# Editing an antibody Fv against IspD

The target is 2-C-methyl-D-erythritol 4-phosphate cytidylyltransferase (IspD) from Wigglesworthia glossinidia brevipalpis.

Target sequence: MINHPEIIVIFPAAGIGKRMGYKYPKQYIKIKNKTILEHSISLFIDKIYVKKILIAINKKDYWFNKLSILKNKKINIVIGGKSRTESVISALKFVSKVDWVLVHDAVRPCLHKNDLNKLLKVINISPFGAILAAPIYDTVKKSYGNFISHTIKRNKLWRALTPQLFNLKILINCLKIITSKGEIITDESSALEKCGYKLNLVHGRSDNIKITYPEDLNFANFFINNIKE

Starting binder, numbered sequentially along its heavy (H:) and light (L:) chains: VH: QVQLVQSGAEVKKPGSSVKVSCKASGGTFSDYAIHWVRQAPGQGLEWIGYIIPIFGIAEYNQKFKDKATITADESTNTAYMELSSLRSEDTAVYYCAREGYESEGYLFDYWGQGTLVTVSS VL: DIQMTQSPSTLSASVGDRVTITCSASSSISDMHWYQQKPGKAPKLLIYAASSLESGVPARFSGSGSGTEFTLTISSLQPDDFATYYCQQYNSYPYTFGQGTKVEVK

Predicted complex (target, then binder):
């Protein structure tokens, strides 16, 4: 019997990249001869405590099977759904024999090892889980149509990052509850919040960016050069 | 390039204990498994156990569970193995090794130079 | 525990010879490796996953086999190849090694 944690990592990757305007999904854009998806996975591949990596892809994904990462025995494909939540639920059906899961964005290729390690140490102090997050530096405005409604006080506001770490059973139960109510969430931590669980906030680096717009590719190219093993 | 450097040879009396160190340089330490393997004079290799430093949890070959204690210090990138209640049959070279992963499985990709522990009265 | 049994224990050979070392597992395994060890040195990985050559290892080394029977072959023995060779299962705890095969000068 192994006493240390074993973890399954889920990558929801079924999105089509509408905001990038590309003819193929943005996670397959290459930076330094590897796809954004491959960069986002790479930190997890060689960790003994990572038992399996589940990638939820679009049912019409014609690009994944061309990646050399498929040769890695840890990599497993799941057909995702119409939403991030449905894709994570689909992947969770194949998760067993672990107490903990990580959910990580397929388009965050700039994660540093030290941030991942800080997040994982929460297993020692929390029964529920944690997320990486970074402070908001810019003034935040709420809109009303095309007008400014008001400034939101940014004190104690954070950008939610990934990976997000969850107790497996709690995550499954919370996602079932949220979907049965028809509620829409943007990240998995929201499901636990709405179910009344208190998640730890782990201060992560601001350069753990999510590639959303074309200009983010230049930032990612720069930040990938600065990732330490 | 990762390098594992172990502490020097030790001569010990029966009944005493010894603590062997394994310091990693040139790479990261905390999220890899660090294993210990021994080799008695003229004998083959025996796996003792490992630790994953970020969790601070060691796993042991049952044969060594009451003999060895494996620990790690992330701040110094150093793993330790303490052997207790030493007997003459504990005389061996003790290696540390880092566990790596290739696409088809785990393997020991980096080894320390070994530490000779001699137990004699 | 999975026992790994090597054959032969000692092998006398000359430079240029084809050398074959076998390793038997007490139950079926899918994850096993071959190491070379010279006196006073740590073991060095040669072959991983039964047949995959580690970076920097000469092409004269090859591995084959599956299930319970595995073979390390040196196609044309060189002076640098006189050493002791170990198989290792990495399939389940405790990880176990064969008893070793010493390849020595004839």

All structures and binding effects described here are computed rather than measured.

## Trial 1: H:Leu54, H:Gly103

What happens with leucine in place of H:Ile54 and glycine in place of H:Ser103?

Result: Predicted affinity is about the same, so the starting design remains the template, the best design so far. Leucine, similar in size and hydrophobicity, inherits isoleucine's packing against target Tyr49, Asn117, Leu120 and Lys121. Glycine loses serine's backbone hydrogen bond to target Lys73, while H:Glu104 gains a salt bridge to that lysine.

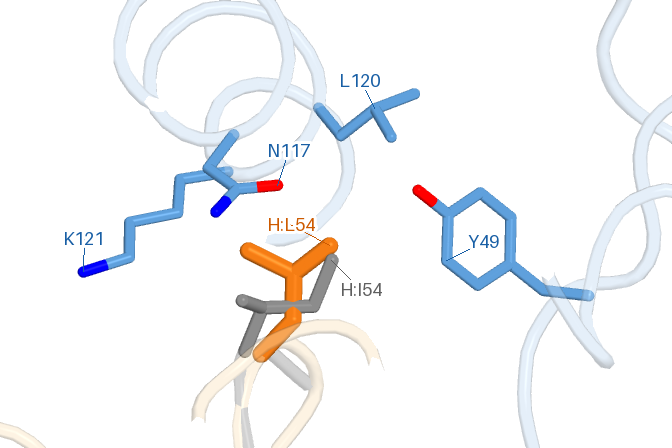
Leucine (orange) in place of H:Ile54 (gray), with target Tyr49, Asn117, Leu120 and Lys121 (blue). In every panel, a dashed line is a polar contact in that particular model; only those that persist from model to model count as bonds in the text.

## Trial 2: H:Gly103

What does glycine in place of H:Ser103 do alone?

Result: Predicted binding is essentially unchanged, and the template stays. A backbone hydrogen bond to target Asn72 replaces serine's contacts with Asn72 and Lys73, suggesting that this side chain is dispensable.

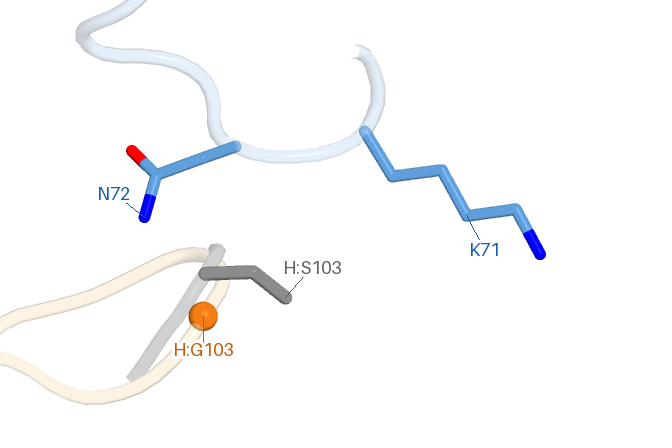
Glycine in place of H:Ser103, with target Lys71 and Asn72.

## Trial 3: H:Tyr31

How does tyrosine in place of H:Asp31 fare?

Result: This is expected to be a far weaker binder. Aspartate forms a salt bridge with target Lys47, which a bulky, neutral ring cannot reproduce. That loss may be responsible, but the variant cannot be placed reliably on the target.

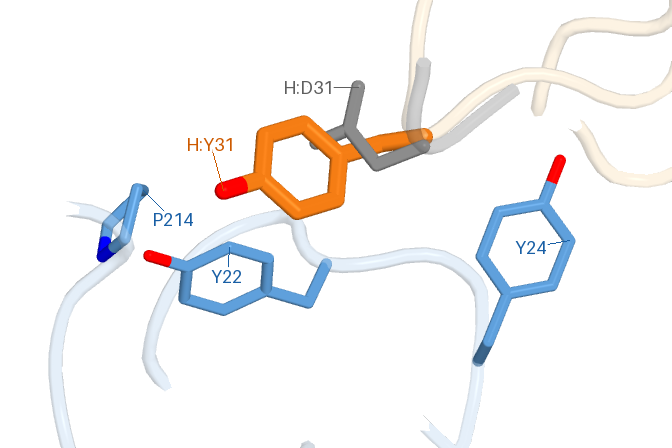
Tyrosine in place of H:Asp31, with the old binder overlaid on the new pose and target Tyr22, Tyr24 and Pro214.

## Trial 4: H:Leu54, H:Gly103, H:Ser104

What follows from leucine in place of H:Ile54, glycine in place of H:Ser103 and serine in place of H:Glu104?

Result: Predicted affinity is higher, and all three edits enter the template. Leucine and glycine behave as in trial 1, so serine makes the difference in this combination. It rests against target Lys73 without glutamate's backbone hydrogen bond, and L:Asp31 gains a salt bridge to that lysine, perhaps because the smaller neighbour leaves room.

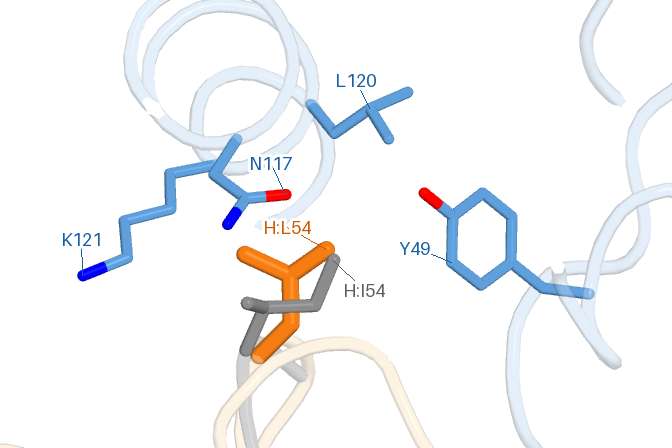
Leucine in place of H:Ile54, with target Tyr49, Asn117, Leu120 and Lys121.

## Trial 5: H:Met34, H:Thr102, H:Glu105

What comes of methionine in place of H:Ile34, threonine in place of H:Glu102 and glutamate in place of H:Gly105?

Result: Predicted binding holds roughly level, leaving the template unchanged. Positions 34 and 102 make no lasting target contact. The new glutamate pairs with target Lys73, but H:Ala33 and H:Tyr106 each lose a contact with target Ile48, possibly cancelling the gain.

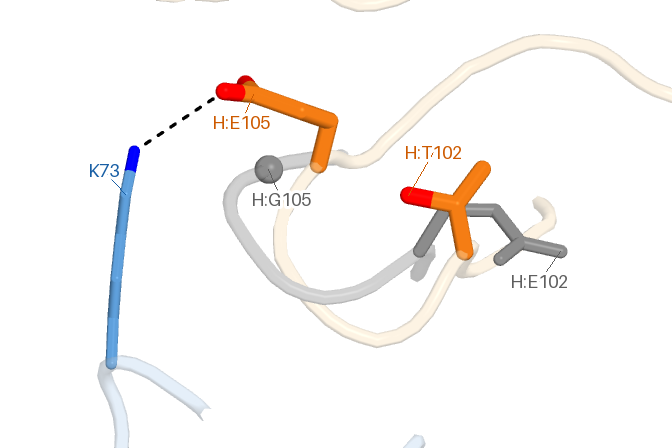
Glutamate in place of H:Gly105 and threonine in place of H:Glu102, with target Lys73.

## Trial 6: H:Ile55, H:Arg101, H:Glu103, L:Val93

What about isoleucine in place of H:Phe55, arginine in place of H:Tyr101, glutamate in place of H:Gly103 and valine in place of L:Tyr93?

Result: Predicted affinity is far lower, and the binder's position becomes uncertain. In the template, H:Phe55 meets target Pro5, Tyr49 and Leu120, H:Tyr101 meets Asp46 and Lys74, and L:Tyr93 meets Ile2. Removing these broad rings plausibly costs packing, though no single edit can be blamed.

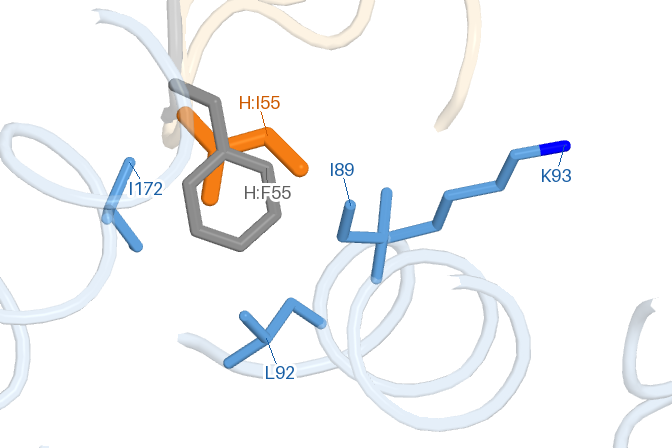
Isoleucine in place of H:Phe55, with the old binder overlaid and target Ile89, Leu92, Lys93 and Ile172.

## Trial 7: H:Trp31, H:Ile50, H:Tyr52, H:Gln59

What happens with tryptophan in place of H:Asp31, isoleucine in place of H:Tyr50, tyrosine in place of H:Ile52 and glutamine in place of H:Glu59?

Result: Predicted binding is much weaker, with no dependable model of the complex. The original aspartate pairs with target Lys47, while the other three residues surround target His4, with H:Tyr50 and H:Glu59 supplying hydrogen bonds. Disruption at either site could explain the loss.

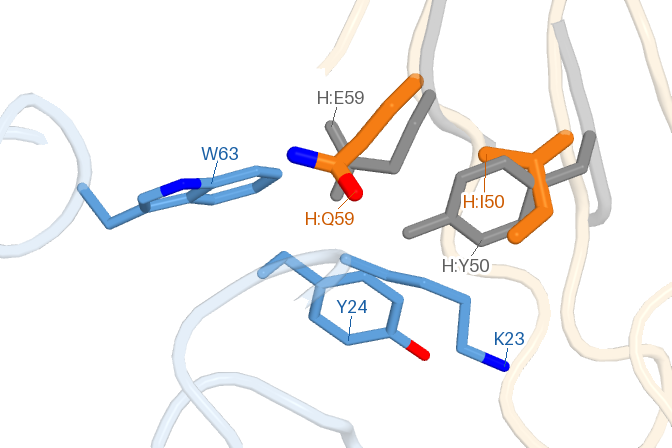
Glutamine in place of H:Glu59 and isoleucine in place of H:Tyr50, with the old binder overlaid and target Lys23, Tyr24 and Trp63.

## Trial 8: H:Met34, H:Gln99, H:Thr102, H:Asp104, H:Glu105

What if glutamine in place of H:Glu99 and aspartate in place of H:Ser104 join trial 5's three edits?

Result: The design is expected to be a slightly stronger binder, and all five edits carry forward. Glutamine keeps the contact with target Ile48, where a neutral side chain may suit the hydrophobic surface better. Aspartate trades packing against target Lys73 for a hydrogen bond to Asn72, and H:Glu105 only grazes Lys73. Some contacts elsewhere disappear, so the gain has no clear source.

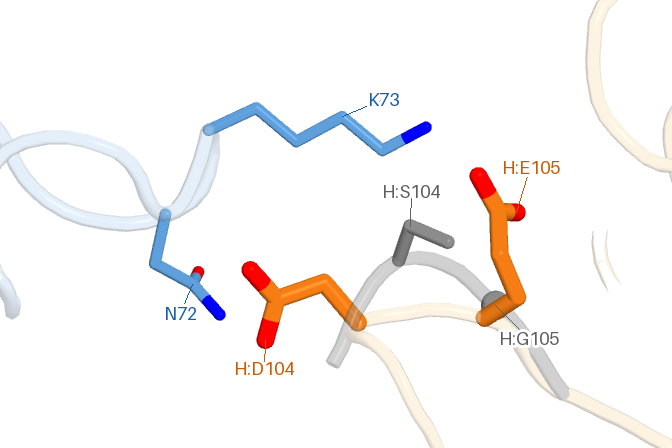
Aspartate in place of H:Ser104 and glutamate in place of H:Gly105, with the old binder overlaid and target Asn72 and Lys73.

## Trial 9: H:Ser100, H:Arg102

How do serine in place of H:Gly100 and arginine in place of H:Thr102 fare?

Result: Predicted affinity hardly moves, and the template stays. Neither position engages the target steadily, before or after. Added contacts elsewhere, including H:Tyr50 against target Ile48, bring no evident benefit.

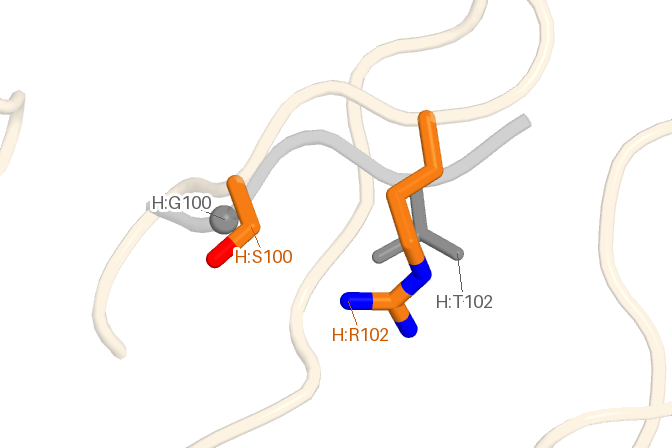
Serine in place of H:Gly100 and arginine in place of H:Thr102.

## Trial 10: H:Ser104, H:Ala107

What follows from serine in place of H:Asp104 and alanine in place of H:Leu107?

Result: Predicted binding is weaker. The contacts do not explain why: serine preserves the hydrogen bond to target Asn72, and position 107 has no steady target partner either way. Leucine's bulk may support the binder's loop.

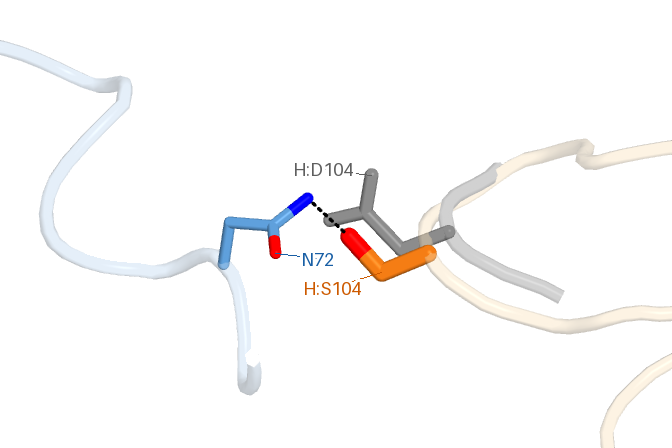
Serine in place of H:Asp104, with target Asn72.

## Trial 11: H:Arg99, H:Ser104, L:His90

What comes of arginine in place of H:Gln99, serine in place of H:Asp104 and histidine in place of L:Tyr90?

Result: A much weaker binder is expected. Arginine still touches target Ile48, but its length and positive charge may fit poorly at this lysine-rich site. Position 104 switches from target Asn72 to Lys73, L:His90 makes no lasting contact, and H:Ile52 loses its packing against target Tyr49.

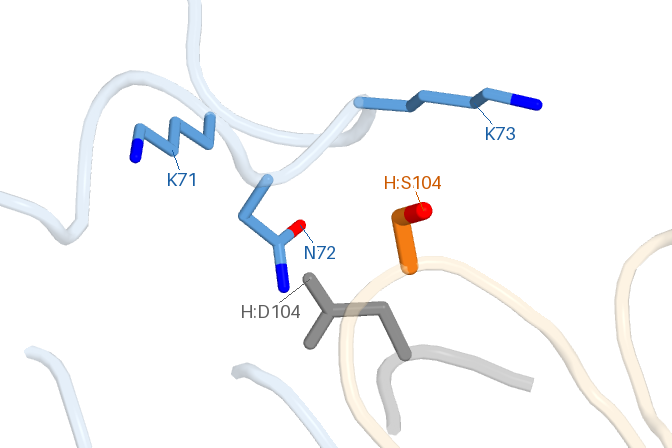
Serine in place of H:Asp104, with target Lys71, Asn72 and Lys73.

## Trial 12: H:Thr30, H:Ser104, H:Thr105, L:Ser49, L:His90

What about threonine in place of both H:Ser30 and H:Glu105, serine in place of both H:Asp104 and L:Ala49, and histidine in place of L:Tyr90?

Result: Predicted affinity is higher, making this the template. H:Ser104 gives up aspartate's bond to target Asn72, instead lying against Lys73 and hydrogen-bonding to its backbone. The other edited residues touch the target little or not at all. Elsewhere, H:Ala33 and H:Tyr50 gain packing against target Ile48, and H:Tyr101 against Lys74.

No edit earns sole credit. Because H:Ser104 and L:His90 are tolerated here, arginine becomes the likeliest cause of trial 11's loss.

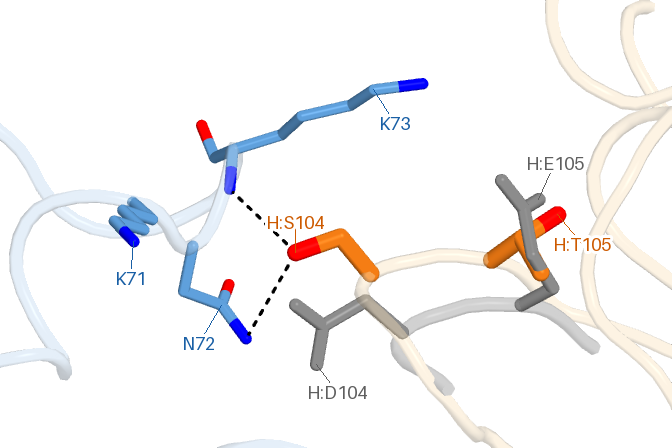
Serine in place of H:Asp104 and threonine in place of H:Glu105, with target Lys71, Asn72 and Lys73.

## Trial 13: H:Tyr54

What does tyrosine in place of H:Leu54 do?

Result: Predicted binding is far weaker, and no trustworthy arrangement emerges. Leucine, like isoleucine before it, nestles among target Tyr49, Asn117, Leu120 and Lys121. Tyrosine's rigid ring is probably too large for that space.

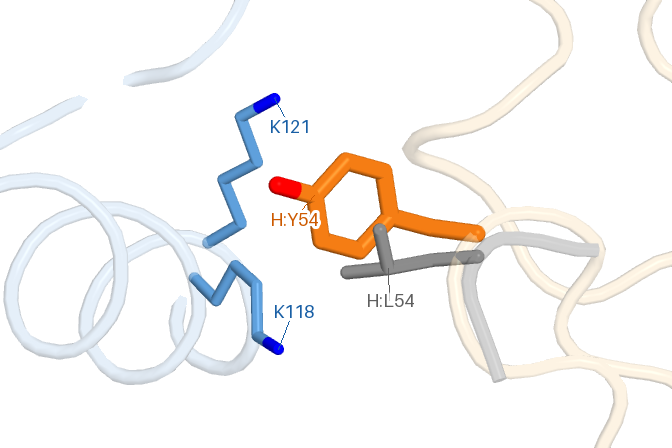
Tyrosine in place of H:Leu54, with the old binder overlaid and target Lys118 and Lys121.

## Trial 14: H:Ser100, H:Arg102

How do serine in place of H:Gly100 and arginine in place of H:Thr102 fare on this template?

Result: This time predicted affinity is slightly lower. Neither position holds a target contact before or after, leaving the dip unexplained. The contrast with trial 9 suggests that the surrounding sequence matters.

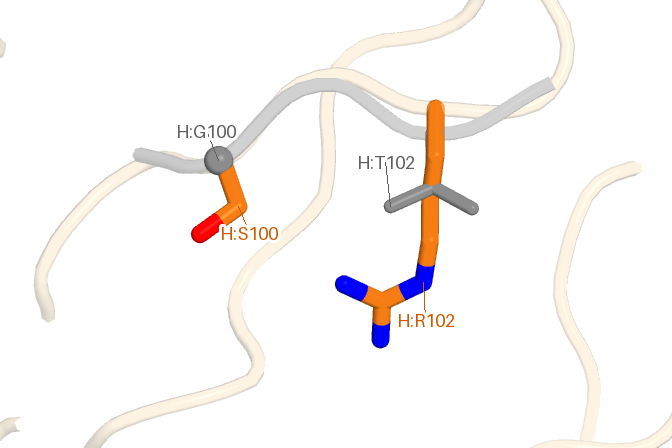
Serine in place of H:Gly100 and arginine in place of H:Thr102.

## What this target wants

The best design comes from trial 12, with far higher predicted affinity than the start and a confidently modelled interface. It carries H:Thr30, H:Met34, H:Leu54, H:Gln99, H:Thr102, H:Gly103, H:Ser104, H:Thr105, L:Ser49 and L:His90.

Final sequence: VH: QVQLVQSGAEVKKPGSSVKVSCKASGGTFTDYAMHWVRQAPGQGLEWIGYIIPLFGIAEYNQKFKDKATITADESTNTAYMELSSLRSEDTAVYYCARQGYTGSTYLFDYWGQGTLVTVSS VL: DIQMTQSPSTLSASVGDRVTITCSASSSISDMHWYQQKPGKAPKLLIYSASSLESGVPARFSGSGSGTEFTLTISSLQPDDFATYYCQQHNSYPYTFGQGTKVEVK

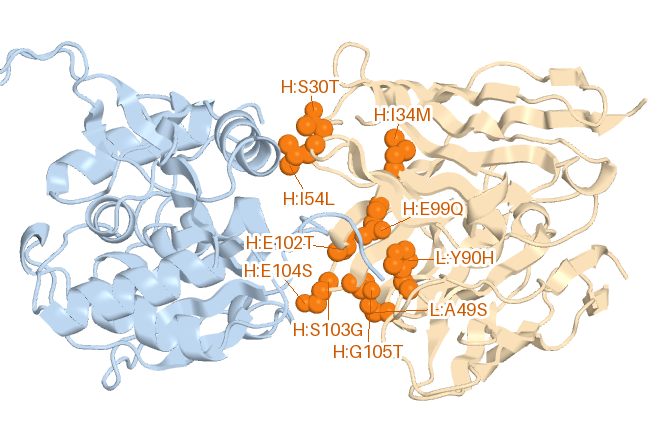
The final complex, with the target pale blue, the binder pale orange and side chains that differ from the start as orange spheres.

The predictions favor an acidic H:Asp31 beside target Lys47 and Lys113, leucine or isoleucine at H:54 against Tyr49 and Leu120, and glutamine or glutamate at H:99 against Ile48. Small, polar H:Ser104 suits target Lys73, depending on the accompanying edits.

They also favor keeping H:Tyr50, H:Ile52 and H:Glu59 around target His4, the rings of H:Phe55, H:Tyr101 and L:Tyr93, and the bulk of H:Leu107, although these are changed only in combinations. They argue against aromatic residues at H:31, tyrosine at H:54 and, probably, arginine at H:99.